Interviewer: The target is an HK97 gp10 family phage protein from Bacillota, possibly a single domain of it: MKVNVKVTLNHDALKQLEQIQQQAIEMTGEAVKTDIVTSQVVPKQIGELERSGHVVVDKGKIKLVYDTPYARRLYWHPEYNFRTDKNPNARGKWMEPYYAGEKKKFVQQTFAQFVKQLSKGMIK

The starting design is an 83-residue minibinder: GPPELEIPFGGDKEDSEAKIALQAIKRPLRDSDKFEKKQARLAKRLKKSPKDIELMKEILREGAKMAKKYPSLNVTVTITITN

Predicted structure:
């Protein structure tokens, strides 16, 4: 008589958890983009720079990117005198509040809310 | 290159709602990886000593701990008896 004992995990549940993290990060990126638009902070004439904002996957990382030919110059020169007739709060470094300023907490809370929403009934 | 913002994965040094939420999904993933590696090592040892009751108990004990800690992972125990 031979007894064999095997204990396994449900890999479907593990895959679902892995998907939640990625989905929440992507949703957070879109929420940051929307908050930037509603904050009216992107330098704007016809809106090309503002519309260029999009969420991408780059080497496994989720990023919000602005990719017009002039985006880098305007972003890194906050000392410029930006026109304010289209976006009254136009500025350089329009993403800085989200990683090093007053909107860092908004990003963290938004991600946490998405994780909770996506994981409802699975984990706490 | 173009200006970009990496959306964080909770590598922040401060305690935050994002870090707490991320840990809640990362912890079961990390614990599951460690558990499966240990189960594989114990199973290999049990193959070499198939009547070692203490190894069987350890396999089951670790499984029970995992099932209690993470009920949603639906830990499955299979006991096979061969004549």
């Amino acid at each position: 008589m031979k007894v064999n004992v095997k204990v396994t995990l449900n890999h479907d549940a593990l895959k679902q958890l892995e998907q939640i993290q990625q989905q929440a990060i992507e949703m957070t990126g879109e929420a940051v983009k929307t908050d930037i638009v509603t904050s009216q902070v992107v330098p704007k004439q016809i809106g090309e720079l503002e519309r260029s904002g999009h969420v991408v996957v780059d080497k496994g990382k989720i990023k919000l990117v602005y990719d017009t030919p002039y985006a880098r110059r305007l972003y890194w020169h906050p000392e410029y005198n930006f026109r304010t007739d289209k976006n009254p709060n136009a500025r350089g470094k329009w993403m800085e509040p989200y990683y090093a300023g007053e909107k860092k907490k908004f990003v963290q809370q938004t991600f946490a809310q998405f994780v909770k929403q996506l994981s409802k009934g699975m984990i706490k | 290159g173009p200006p970009e913002l990496e959306i964080p994965f909770g590598g922040d040094k401060e305690d935050s709602e994002a870090k707490i939420a991320l840990q809640a999904i990362k912890r079961p993933l990390r614990d599951s990886d460690k558990f499966e590696k240990k189960q594989a090592r114990l199973a290999k040892r049990l193959k070499k000593s198939p009547k070692d009751i203490e190894l069987m108990k350890e396999i089951l004990r670790e499984g029970a701990k995992m099932a209690k800690k993470y009920p949603s992972l639906n830990v499955t125990v299979t006991i096979t008896i061969t004549n």

How does it sit?

Designer: The structures and binding outcomes here are computational estimates, and none has been measured. The binder's first strand pairs with the target backbone around I62 and L64, and its second runs along target K2 to T8. Its first helix lies against the target helices bearing L14, L17, Q21 and F111.

Interviewer: What does E4→D do in the binder's first strand?

Designer: E4 touches target V65 and forms a salt bridge with target K63, close to the like-charged D58. Computed binding holds steady, so the starting design stays. Aspartate keeps the bridge and the V65 contact, which suggests either acid can serve.

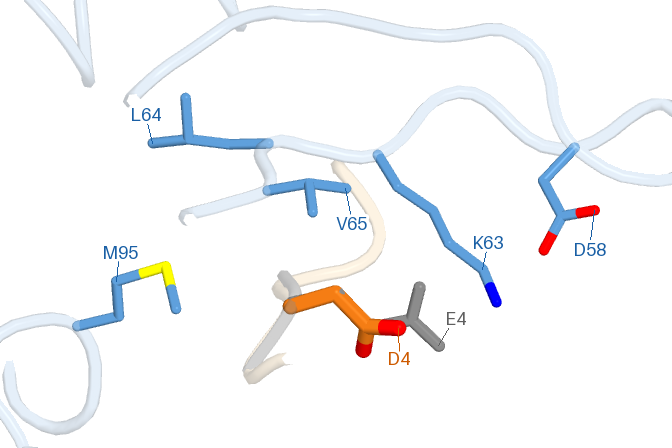
E4→D, with the old side chain gray, the new one orange, and target residues including D58, K63 and V65 blue. Dashes in these pictures mark polar contacts in a single prediction; the description keeps to bonds found in a majority of the models.

Interviewer: What about S32→L with T76→H?

Designer: S32, in the first helix, touches target L14, and T76, in the second strand, pairs with target T8 through the backbone. The pair ranks about the same and is dropped. Leucine also reaches target L9, but binder F35 and E36 lose it, perhaps an even trade. Histidine preserves the strand pairing.

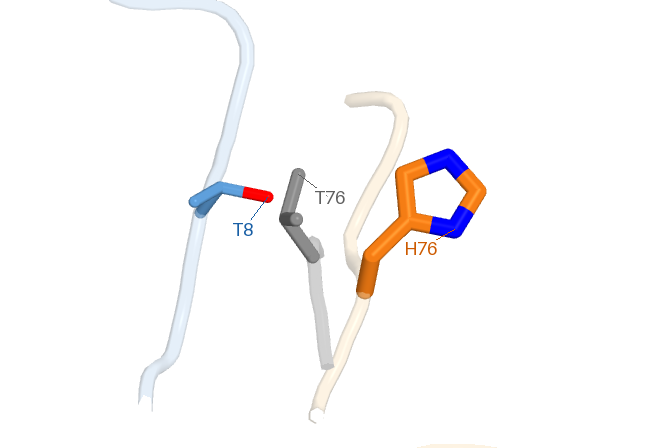
T76→H beside target T8.

Interviewer: And S72→F?

Designer: This loop serine touches target M122 and hydrogen-bonds to its backbone. Computed binding goes up, making this the best design so far. Phenylalanine gives up the hydrogen bond but rests against target L17, M122 and I123. Covering that hydrophobic patch probably outweighs the lost bond.

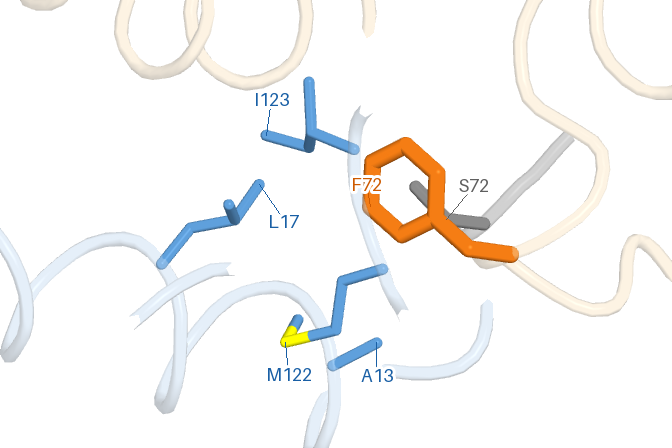
S72→F among target A13, L17, M122 and I123.

Interviewer: The next step combines P8→D and K51→G. What happens?

Designer: Both sit in loops, where P8 touches target V107 and K51 has no lasting contact. The pair ranks higher, and both carry forward. Aspartate finds no consistent partner and glycine only grazes target M1, so their own contacts don't explain it. Other contacts shift, with binder S16, Q39 and A43 reaching target Q108, V7 and V5. The loops may let the binder settle differently, but neither substitution can be credited alone.

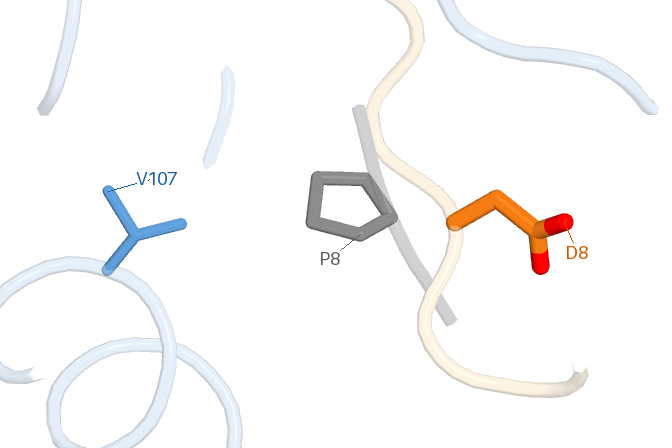
P8→D near target V107.

Interviewer: How does T76→G fare?

Designer: By now T76 has an additional hydrogen bond to target T8 besides the strand pairing. The ranking hardly moves, and threonine stays. Glycine still pairs with T8, although binder V77 loses target V7. Like histidine earlier, it suggests the backbone does the work here.

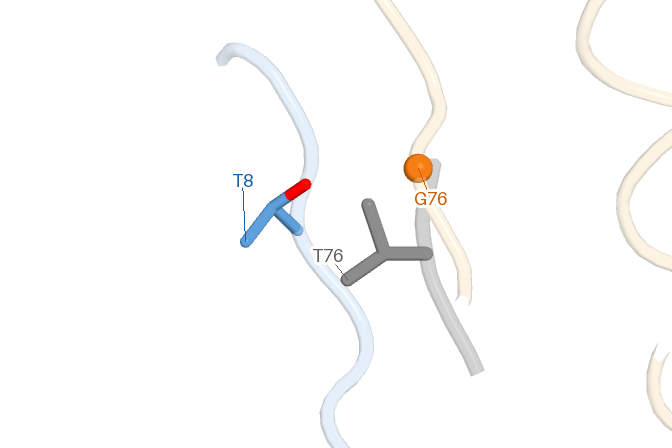
T76→G next to target T8.

Interviewer: And I81→E, farther along that strand?

Designer: I81 lies against target M1. Computed binding is essentially unchanged, so isoleucine remains. Glutamate touches target V3 instead, and this end of the strand may be exposed enough to tolerate a charge.

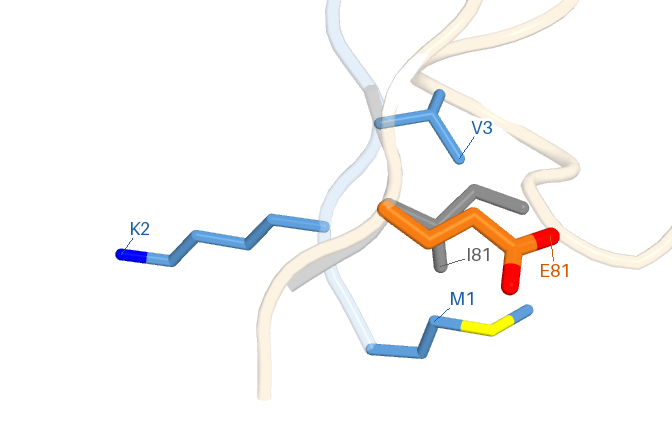
I81→E by target M1, K2 and V3, with the old binder laid onto the new pose.

Interviewer: What does S32→A do?

Designer: The serine touches target L14. Alanine ranks level with it and isn't adopted. It makes the same contact, so the hydroxyl seems dispensable.

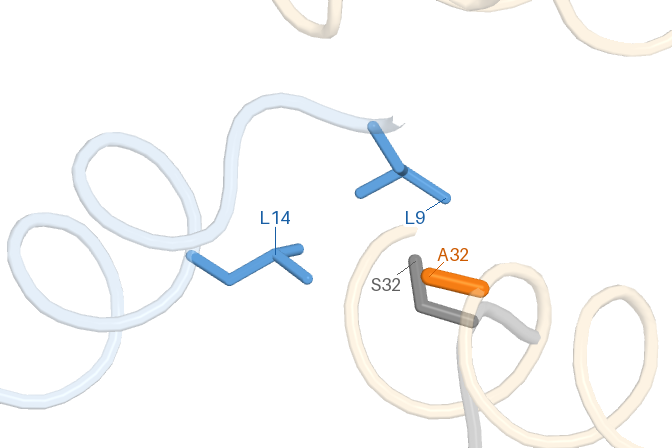
S32→A with target L9 and L14.

Interviewer: What about L22→Y, in the same helix?

Designer: L22 sits against target Q21 and F111. The substitution is expected to help, and it joins the best design so far. Tyrosine keeps both neighbours and adds a backbone hydrogen bond to Q21, while binder E6, D8 and F9 gain target K63, K61 and I62. An aromatic ring plausibly fills this space better than leucine.

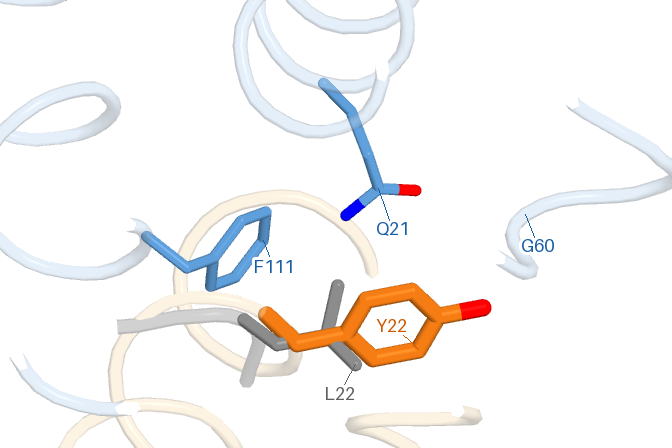
L22→Y among target Q21, G60 and F111.

Interviewer: And A18→Y together with S32→F?

Designer: On that helix, A18 touches target Q108 and S32 touches target L14. Computed binding goes down sharply, and neither is kept. The rings add target F111 and L9, respectively, but binder Y22 loses its hydrogen bond and binder I25 loses target L17. The added bulk may displace the helix, though this step can't say which ring is responsible.

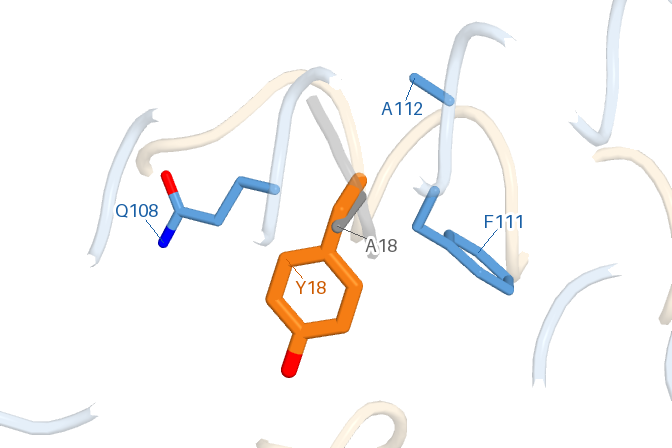
A18→Y beside target Q108, F111 and A112.

Interviewer: How does S32→A behave with Y22 present?

Designer: Serine still contacts target L14. Again there is no appreciable change in rank, and serine stays. Alanine holds that contact, so either small residue appears sufficient.

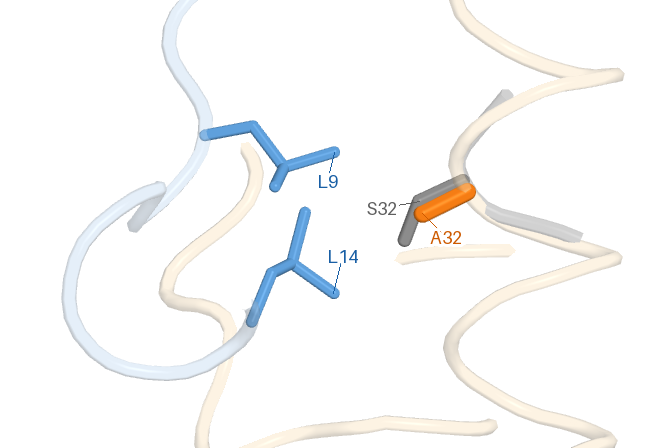
S32→A near target L9 and L14.

Interviewer: What comes of K26→Q with V77→M?

Designer: K26, in the first helix, meets target Q21, and V77, in the second strand, meets target V7. The pair is expected to make little difference and is set aside. Both contacts persist, and glutamine adds a hydrogen bond to Q21, while binder I7 loses its packing against target I62. These changes may be minor or may cancel.

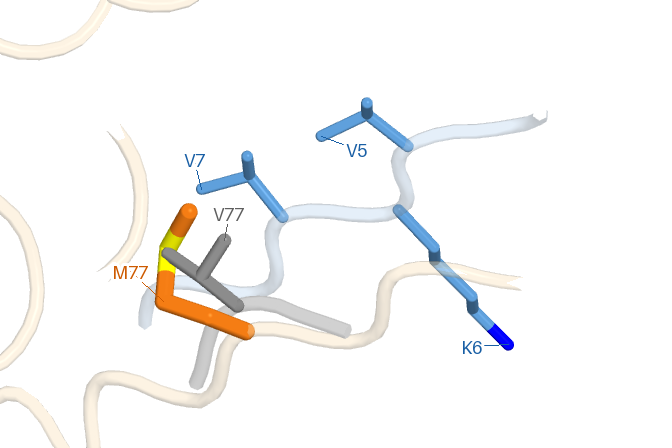
V77→M alongside target V5, K6 and V7.

Interviewer: And K47→M?

Designer: K47, late in the first helix, only brushes target V3 and N4. Computed binding stays level, so lysine remains. Methionine merely skims V3, probably too peripheral for its hydrophobicity to count.

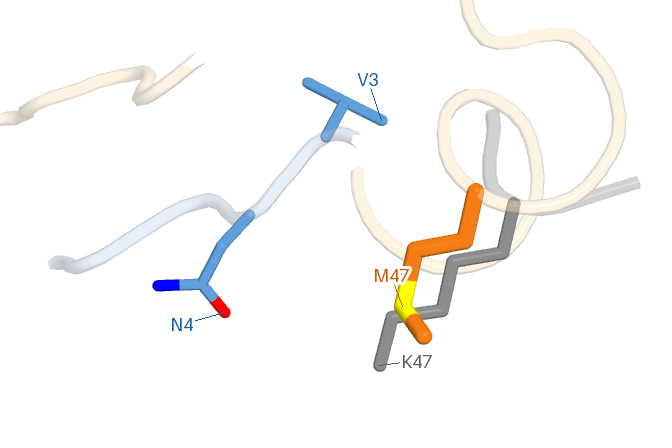
K47→M near target V3 and N4.

Interviewer: What does L5→K do in the first strand?

Designer: L5 pairs with the backbone of target L64 and nestles against target M95 and Y99. The variant ranks far lower, and leucine is retained. Lysine keeps those contacts and even adds target W76, but these are largely nonpolar surroundings. The likely cost is taking a charge out of water without an opposite charge to meet it.

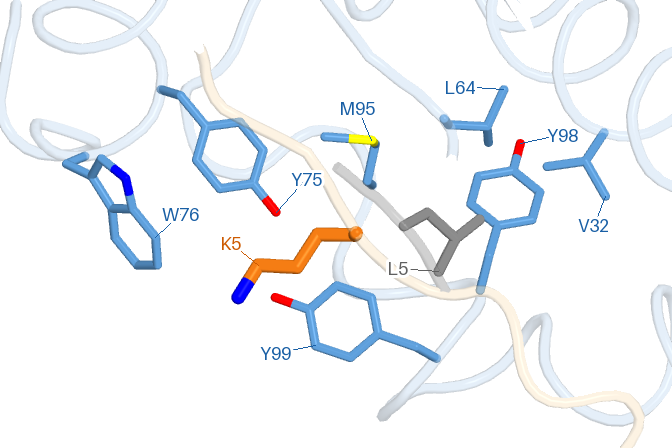
L5→K among target residues including L64, W76, M95 and Y99.

Interviewer: How about F9→N with L73→M?

Designer: Both are loop residues. F9 contacts target I62, V107 and F111, while L73 touches target L9 and L14 and bonds to the backbone of N10. The pair is expected to hurt and is dropped. Methionine preserves leucine's contacts, whereas asparagine only grazes target Q21 and F111. Losing the ring seems the likelier cause, although the pair doesn't isolate it.

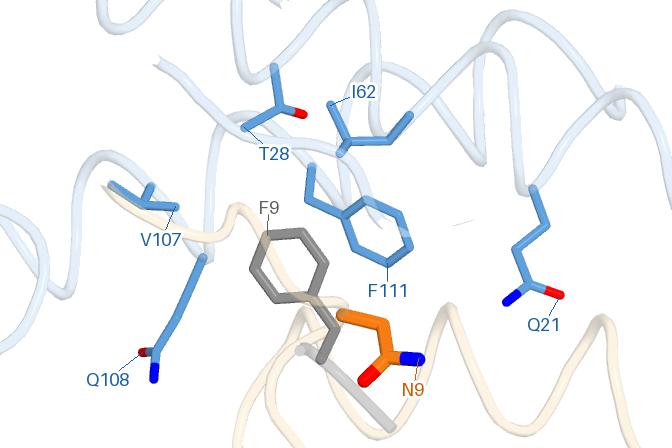
F9→N with target residues including Q21, I62, V107 and F111.

Interviewer: And Y22→F?

Designer: Y22 lies against target Q21 and F111, with a backbone hydrogen bond to Q21. The two rank about equally, so tyrosine stays. Phenylalanine keeps all of this, suggesting that the earlier gain comes from the ring rather than the hydroxyl.

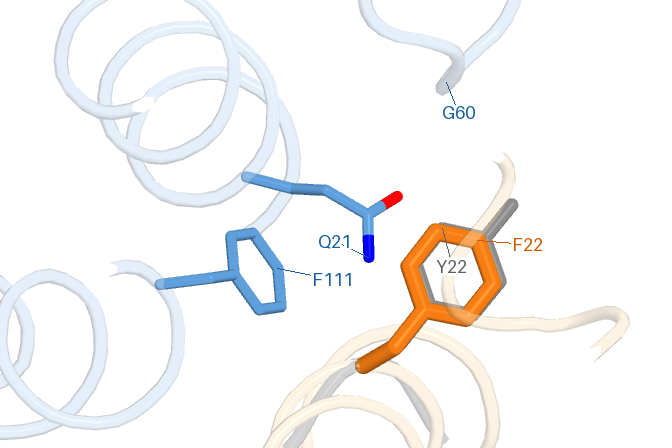
Y22→F beside target Q21, G60 and F111.

Interviewer: What happens with F9→H alone?

Designer: F9 again starts against target I62, V107 and F111. Computed binding goes down steeply, and phenylalanine stays. Histidine touches target I25 and F111 but loses I62 and V107. Its smaller, polar ring probably suits this hydrophobic pocket poorly, consistent with the asparagine step.

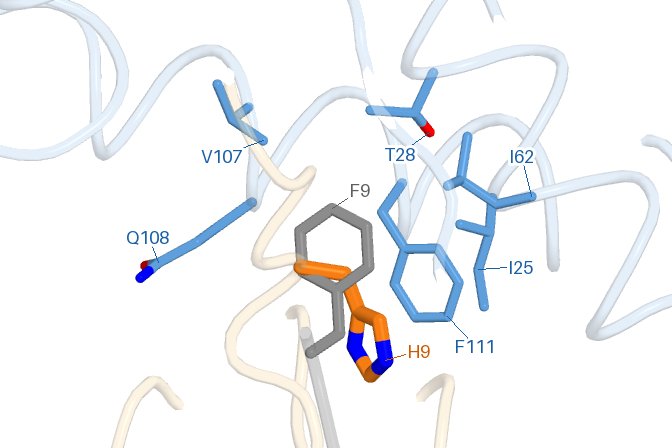
F9→H among target residues including I25, I62, V107 and F111.

Interviewer: Which design is best overall?

Designer: The one carrying P8→D, L22→Y, K51→G and S72→F. It ranks far higher than the start, and its interface is predicted with confidence: GPPELEIDFGGDKEDSEAKIAYQAIKRPLRDSDKFEKKQARLAKRLKKSPGDIELMKEILREGAKMAKKYPFLNVTVTITITN

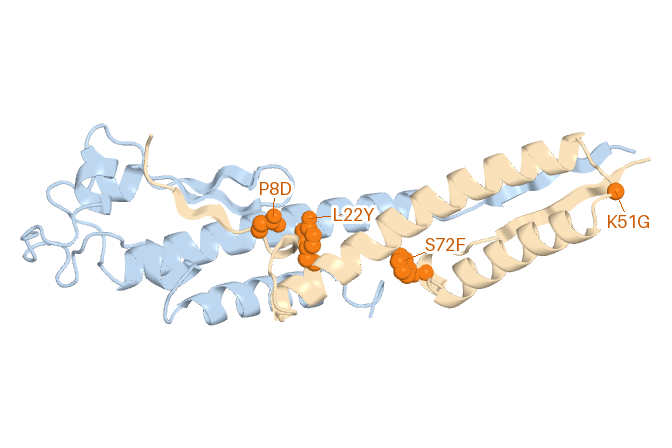
The whole final complex, with the target pale blue, the binder pale orange, and side chains that differ from the start as orange spheres.

Interviewer: So what does this target want from a binder?

Designer: The predictions favor backbone pairing along both target strands, supported by hydrophobic side chains. On the binder, that means leucine at 5 against target M95 and Y99, and phenylalanine at 9 against target I62, V107 and F111. It also means tyrosine or phenylalanine at 22 beside target Q21 and F111, and phenylalanine at 72 over target L17, M122 and I123. Binder D8 and G51 are favored together, with their separate roles unresolved.

Binder positions 4, 47, 76 and 81 tolerate the substitutions tried, and a small residue suffices at 32. The predictions argue against a charge at 5, a polar replacement at 9, and large rings at 18 and 32 together.